# Reading the binding surface of a TetR/AcrR family regulator

The binder in this study covered a largely helical surface of a bacterial TetR/AcrR family transcriptional regulator. Aromatic and aliphatic side chains made up the middle of that surface, with polar and charged groups around its rim.

Target sequence: MKRATAKSGGSRVRKGARVKEDELREESGGAPTGIDRRTQIILSCIDVFSRTNYERATTAMLAREAGVAEGTIYKYFSSKKELFLACCRYIEDQLLQRYRAVYRQYRDRPLESLKRVGQSYLDFIRENPTMRKFLAFVLNNSYDEDFLRELEGFLTANRLAVEEVIREAQKRGELRESIDPRIGAWFFVGGYFTLILMAEMDEEAVNDPEFMDKYMAPMFS

Starting minibinder: MSLKELVEFFLRLLDKSPNTDRAFFIIFILIFNLFKYSFKSKKKNPSKSEKKANELIAEIADVMVPFFASGGSLKKLVKEVKKILKKILDVLDD

Structure prediction before any mutation:
């Protein structure tokens, strides 16, 4: 299985309010392979899907926004749906990488690791409004079985990870034994939905740096 | 998709989902969609039926709170959520 080669952490050097967009230099050392054609298409399409009704977005429109021929889309993706699911998976991978780093850094303090994962999610959503809007769209369109299955896989993996961390926190005396770890894990994962929902009603919700801490307090304080 | 179609879809999903993490997941997605609908509805001078539907949507939060607070049964949660969804359909058929 091929690994992602971008250290990307590299993704942090792309500047909004900036600065020329010679993206290849941000992939320095790794050269152009860090921004392969497939990933370039995905990033452009996340932007388009965040602004456009899924049914009305055509592969021709998506190709134009990505700066590629329409045939190039079909070289990498068998359908618009497969491209949309690839966009989902890209965002999921970005989140999983952030969560894994937090869990690794705080493995000796399980409850703190949960608080830090919540903050990392909030930071991601605040920093990435196009990806936030794309996620809201996925949630609004979970009537499609393939979209529902994609979300389920991601969230179940998150719930299982959180449940294990809750059990470890209880074992260490960091968290009260009265919490059912499975229910606590579902409560925690519910915070992901809650932030996106609140932002759909009021975009300023993502600017409250205490949002996730306030959400978690009734269960995890 | 209309509110009626949305509610009918989630009822079918819950009926087909055994007592698994999938049922929890469907409930979170259901809450997302219904609360968003309710918020937008309130900004557009809702009809009498829509106001009743919005009240029933809010009741879903009322069954979620005790579930999390007391570690309740998933089967009971699904049953209560389905009961509320059926009431919403009744209101929309008036």
């Amino acid at each position: 299985m091929k690994r992602a080669t971008a250290k990307s952490g590299g993704s942090r050097v792309r500047k909004g309010a900036r600065v020329k967009e010679d993206e290849l230099r941000e992939e320095s050392g790794g050269a152009p392979t860090g921004i392969d054609r497939r990933t370039q298409i995905i990033l452009s399409c996340i932007d388009v899907f965040s602004r456009t009704n899924y049914e009305r977005a055509t592969t021709a429109m998506l190709a134009r926004e990505a700066g590629v021929a329409e045939g190039t889309i079909y070289k990498y993706f068998s359908s618009k749906k497969e491209l949309f699911l690839a966009c989902c998976r890209y965002i999921e991978d970005q989140l999983l990488q952030r969560y894994r780093a937090v869990y690794r850094q705080y493995r000796d303090r399980p409850l703190e690791s949960l608080k830090r994962v919540g903050q990392s999610y909030l930071d991601f959503i605040r920093e990435n409004p196009t990806m936030r809007k794309f996620l809201a769209f996925v949630l609004n369109n979970s009537y499609d079985e393939d979209f529902l299955r994609e979300l389920e896989g991601f969230l179940t993996a998150n719930r299982l990870a959180v449940e294990e961390v809750i059990r470890e926190a209880q074992k260490r005396g960091e968290l009260r034994e009265s919490i059912d770890p499975r229910i606590g894990a579902w409560f925690f994962v519910g915070g992901y939905f809650t932030l996106i929902l609140m932002a759909e009603m009021d975009e300023e919700a993502v600017n409250d740096p205490e949002f996730m801490d306030k959400y978690m307090a009734p269960m995890f304080s | 998709m209309s509110l009626k179609e949305l509610v009918e879809f989630f009822l079918r999903l819950l009926d087909k989902s055994p007592n698994t993490d999938r049922a929890f997941f469907i409930i979170f997605i259901l809450i997302f969609n219904l609360f968003k609908y309710s918020f937008k509805s309130k900004k557009k001078n809702p009809s009498k039926s829509e106001k009743k539907a919005n009240e029933l949507i809010a009741e879903i939060a009322d069954v979620m709170v005790p579930f999390f607070a007391s570690g309740g049964s998933l089967k009971k949660l699904v049953k209560e959520v389905k009961k509320i969804l059926k009431k919403i359909l009744d209101v929309l058929d008036d």

All structures and binding outcomes here were computed, not measured. A script chose the changes, and each variant was compared with the incumbent, the best design up to that point. The binder had 94 residues, so any residue numbered above that is the target's.

## The second helix and its neighbors

The first variant combined R22G, F25W and F28S in helix 2. Arg22 had formed salt bridges with Glu145 and Glu152, Phe25 had nestled among Leu148, Leu151, Leu155 and Trp186, and Phe28 had covered Gly190 and Phe193. Given these changes, the binder was predicted to bind worse. Trp25 shifted toward Thr156 and Val189, Ser28 left Gly190, and glycine offered no salt bridge. Glycine also tends to destabilize helices, which may have added to the cost.

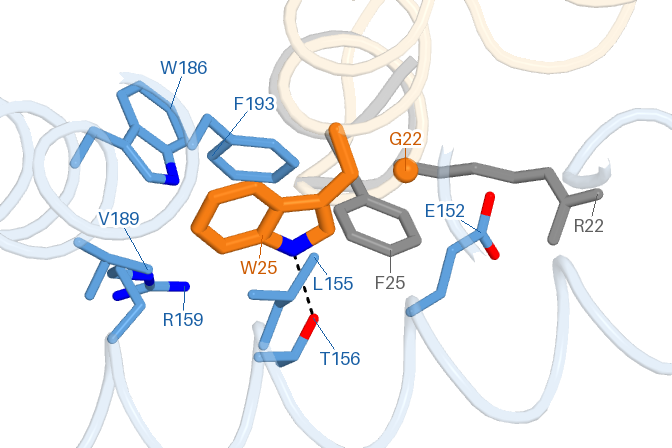
F25W and R22G near target Glu152, Thr156 and Trp186, with old side chains in gray, new ones in orange and target residues in blue. Dashes in these pictures mark polar contacts in a single prediction; some don't hold up in repeat predictions, and the text doesn't count them.

Next came D21E, K36S and F39V. Asp21 had paired with Arg159 and Arg182 and hydrogen-bonded to Trp186, while Lys36 had paired with Glu200 and Phe39 had touched Met201. Predicted binding was greatly diminished. Ser36 traded its salt bridge for a hydrogen bond to Asn140, and Val39 still reached Met201. Glu21 kept Arg159 but lost Arg182 and the bond to Trp186, suggesting that the right charge was not enough on a longer side chain.

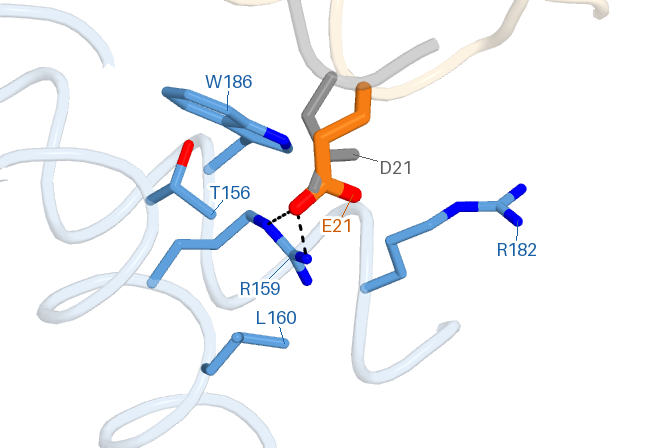
D21E beside target Arg159, Arg182 and Trp186.

L13Y, R22H and F28L altered a helix 1 leucine that touched Leu148, the arginine between Glu145 and Glu152, and the ring over Gly190. Of the incumbent and this variant, the incumbent was by far the better predicted binder. Tyr13 and His22 both hydrogen-bonded to Glu152, and Leu28 touched only Phe193. Those bonds may have been a poor substitute for the arginine's charge pairing.

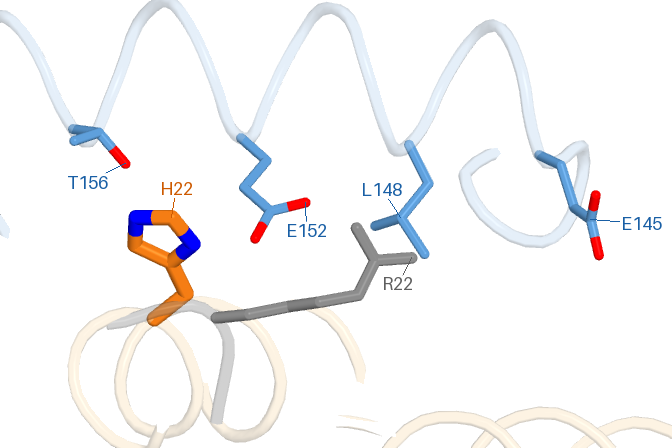
R22H with target Glu145, Leu148 and Glu152.

## Around Leu139 and Asn140

L6D, I29M and F32W replaced residues resting on Tyr143, on Ser142, and among Ala136, Leu139, Ile196 and Leu197, respectively. With this trio, the binder was expected to bind less well. Met29 reached more surface and Trp32 bonded to Asn140, but Asp6 let go of Tyr143 and Asn33 lost its bond to the Leu139 backbone. The bulkier side chains may have displaced their neighbor.

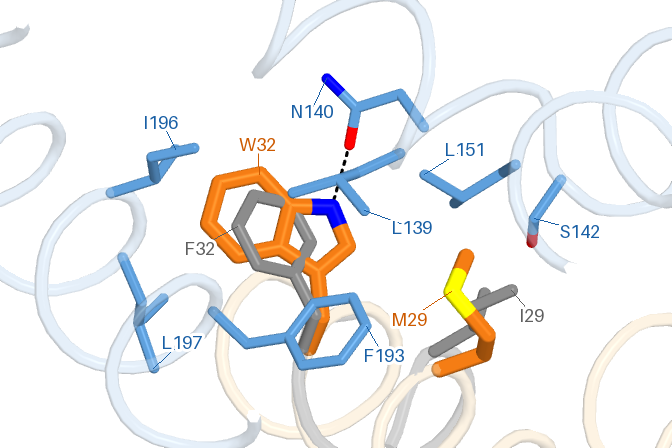
F32W and I29M near target Leu139, Asn140 and Phe193.

F9W and F32Y were examined together. Phe9 had leaned on Tyr143, and Phe32 had lain between Leu139 and Leu197. Modelled binding was enhanced, and both changes were carried forward. Trp9 spread onto Ser142 and Leu148, while Tyr32 kept most of its packing and hydrogen-bonded to Asn140. Tyrosine plausibly suited this border between greasy and polar surface, although either change could have supplied the gain. Arg22 lost its bridge to Glu145, which thus seemed dispensable.

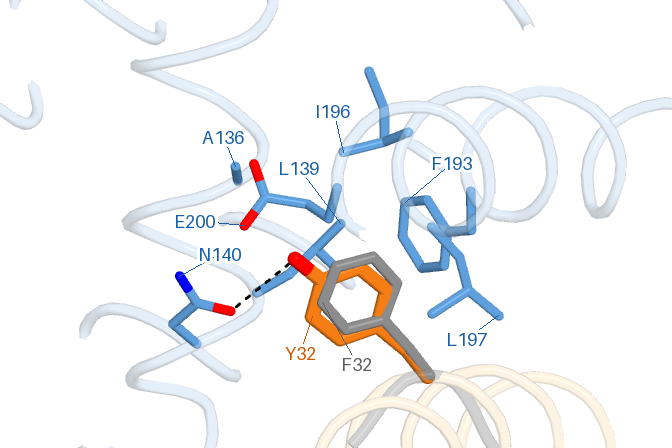
F32Y among target Leu139, Asn140, Ile196 and Leu197.

F25W returned, now with K36M and L74T. Phe25 had sat against Leu148, Leu151 and Leu155, Lys36 had engaged Asn140 and Glu200, and Leu74 had grazed Arg182. Neither variant nor incumbent was clearly the better predicted binder, so the incumbent stayed. Trp25 again bonded to Thr156, Met36 lay against Leu197, and Thr74 brushed Trp186. Tryptophan therefore looked tolerable at 25, which pointed to R22G or F28S as the trouble in the first variant.

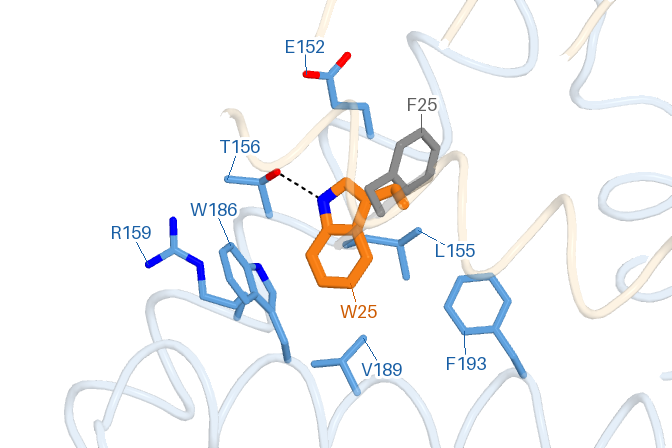
F25W with target Leu155, Thr156, Trp186 and Val189.

## The third helix and the patch around Phe187

N33H, V65W and A69Q changed an asparagine bonded to Ser142 and two helix 3 residues with no steady target contact. So equipped, the binder was predicted to bind better, and it became the incumbent. His33 bonded to both Ser142 and the Leu139 backbone, Trp65 reached Pro218, and Gln69 skimmed the loop around Arg176. A firmer polar anchor, a broader footprint or both could explain the gain.

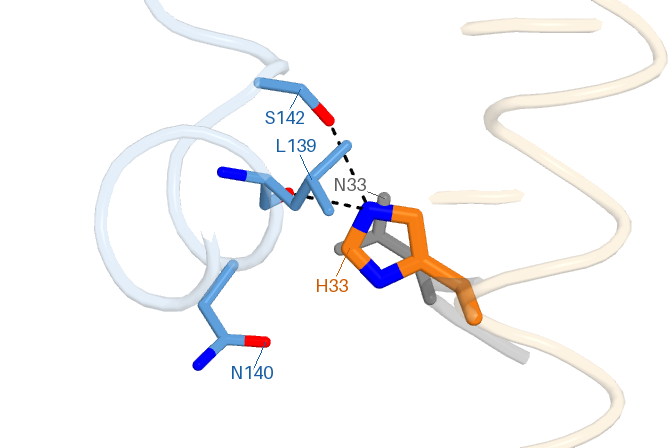
N33H beside target Leu139, Asn140 and Ser142.

The next pair was F28N and W65Y. Phe28 had lain across Trp186, Phe187, Gly190 and Phe193, and Trp65 against Pro218. Computed binding was essentially unaffected, and neither change was kept. Tyr65 still met Pro218, while Asn28 touched Leu155 and Phe193 and bonded to the Trp186 backbone. That bond may have offset the lost packing, so a ring at 28 did not appear essential.

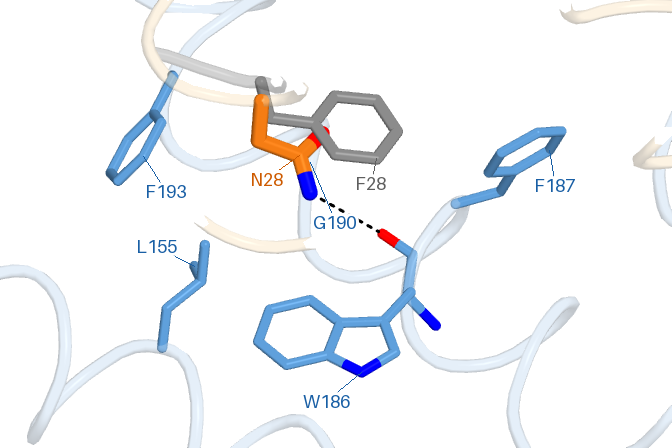
F28N near target Leu155, Trp186 and Phe193.

F24Y, F35L and F68Y replaced a ring on Trp186, another just touching Leu197, and a third set among Ile179, Gly184, Phe187 and Met219. Between this variant and the incumbent, the predictions preferred the variant, and all three changes were adopted. Tyr24 and Leu35 made much the same contacts as before. Tyr68 kept its packing and added a hydrogen bond to the Met219 backbone, and Gln69 now bonded to Arg176. These bonds were a plausible source of the gain, though no change was tested alone.

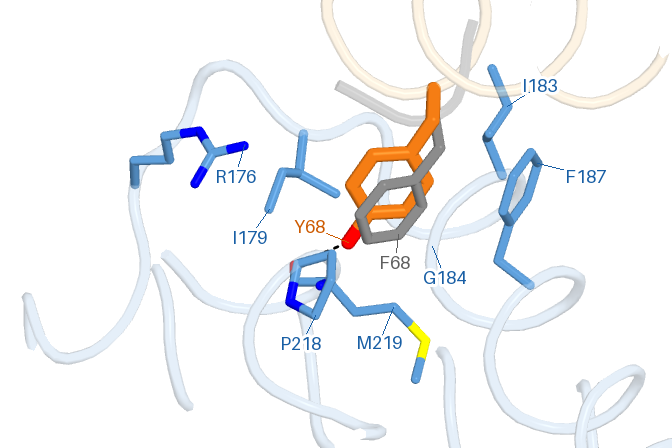
F68Y among target Ile179, Gly184, Phe187 and Met219.

## Trp186, Phe193 and the flanking side chains

Y24L, I29M and Y32E came next. Tyr24 had rested on Trp186, Ile29 on Leu139, Ser142 and Phe193, and Tyr32 on Leu139, Phe193 and Leu197 while bonding to Asn140. With these changes, the binder was expected to bind far worse. Leu24 stayed on Trp186, but Met29 swung to Leu151, and Glu32 abandoned Asn140 and Leu197 to bond with Thr194. Putting a carboxylate in such hydrophobic surroundings was probably costly.

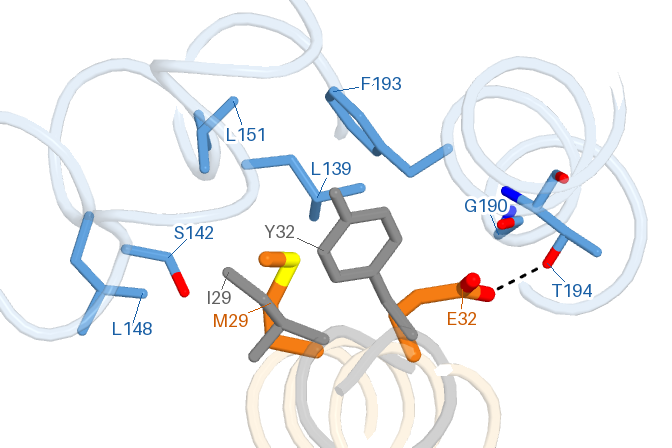
Y32E and I29M near target Leu139, Leu151, Phe193 and Thr194.

D21H and F67Y altered the aspartate between Arg159 and Arg182 and a helix 3 ring lying on Ile183 and Phe187. Predicted binding was diminished. His21 touched the arginines without forming salt bridges, and Tyr67 left Phe187 and only grazed Ile183. Lost charge pairing and lost packing could each have contributed.

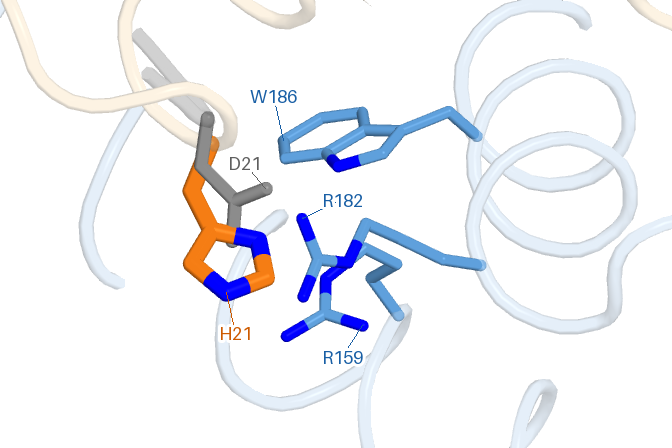
D21H with target Arg159, Arg182 and Trp186.

F28R and K36E put a positive charge where a ring had covered Trp186, Phe187 and Gly190, and reversed the charge of a lysine bonded to Asn140. Of the two designs, the incumbent was the better modelled binder. Arg28 bonded to Thr194 and the Gly190 backbone, while Glu36 lost Asn140 and lay against Leu197 and Met201. Since neutral replacements had been tolerated at both positions, charge was a likely culprit: arginine is costly to bury, and glutamate could repel nearby Glu200.

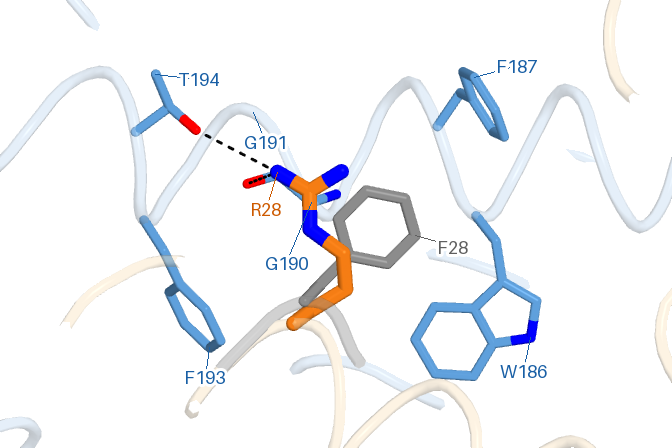
F28R near target Gly190, Phe193 and Thr194.

K40P, M64F and F67Y changed residues touching Met201, Phe187, and both Ile183 and Phe187, respectively. Given this set, the binder was predicted to bind much worse. Phe64 kept Phe187, Tyr67 again withdrew from it, and Pro40 made no steady contact. Proline lacks the backbone hydrogen that a helix relies on, so it may also have distorted helix 2.

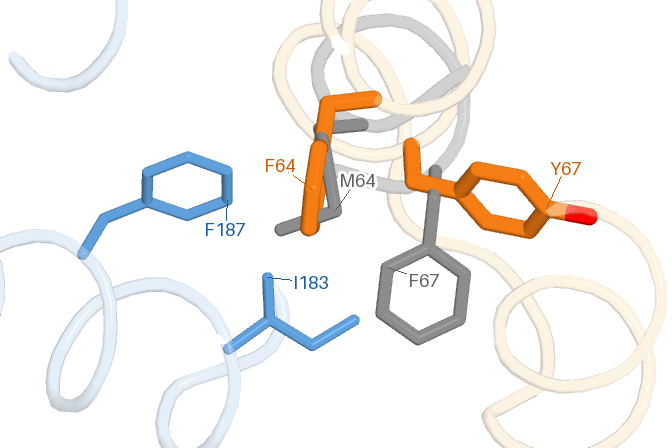
F67Y and M64F beside target Ile183 and Phe187.

D21W and H33Q revisited the aspartate held by the arginines and the histidine anchored at Leu139, Asn140 and Ser142. Computed binding fell sharply. Gln33 preserved the hydrogen bonds, though not the packing on Asn140. Trp21 lay against Arg182, Ile183 and Trp186 with no salt bridge, making the missing aspartate the likelier cause.

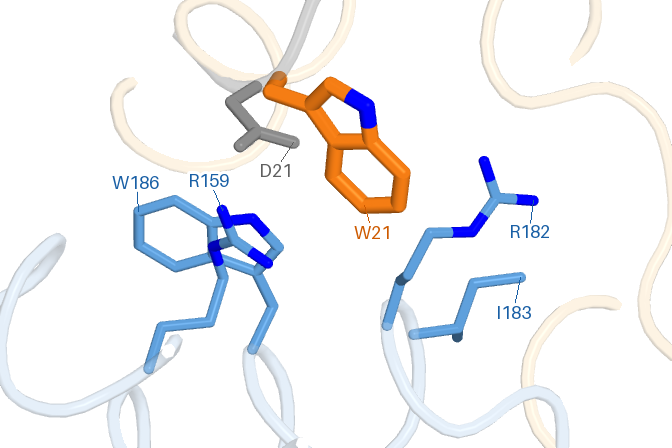
D21W with target Arg159, Arg182, Ile183 and Trp186.

F25M, F39L and F67L removed rings that had reached from Leu148 to Phe193, from Leu197 to Met201, and from Ile183 to Phe187. Of incumbent and variant, the predictions favored the incumbent. Met25 lost Phe193, Leu39 kept only Met201, and Leu67 scarcely met Ile183. The aliphatic replacements apparently covered too little of the hydrophobic surface.

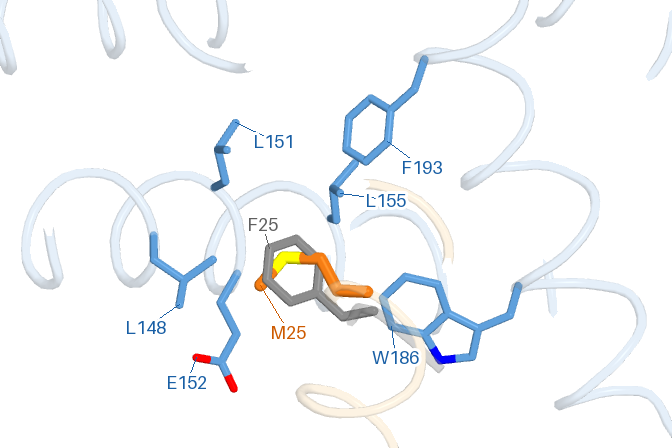
F25M among target Leu148, Leu151, Leu155, Trp186 and Phe193.

## What this surface asks of a binder

The best design carried F9W, F24Y, F32Y, N33H, F35L, V65W, F68Y and A69Q. It was predicted to bind far better than the starting design, with a confidently modelled interface.

Final sequence: MSLKELVEWFLRLLDKSPNTDRAYFIIFILIYHLLKYSFKSKKKNPSKSEKKANELIAEIADVMWPFYQSGGSLKKLVKEVKKILKKILDVLDD

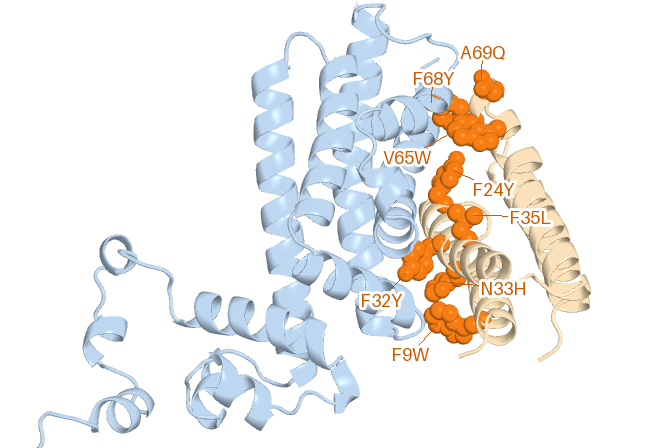
The final complex, with the target in pale blue, the binder in pale orange and side chains that differ from the start as orange spheres.

Because changes always came in groups, the lessons for single positions were inferences. The predictions favored a hydrophobic core along helix 2, with an aromatic at binder position 25, isoleucine at 29 and phenylalanine at 39. Phenylalanine suited 28, although asparagine was tolerated. On the flanks, they favored Trp9 against Tyr143 and Leu148, and an aromatic at 65 plus Phe67 near Pro218 and Phe187.

At the rim, they favored Asp21 between Arg159 and Arg182, Arg22 facing Glu152, and rings that could both pack and hydrogen-bond: Tyr32 at Asn140, His33 at Leu139 and Ser142, and Tyr68 at Met219. The changes to avoid, on this computed evidence, were replacing Asp21, Arg22, Ile29 or Phe67, adding charge at 28 or 32, making 6 or 36 acidic, and putting glycine or proline into helix 2.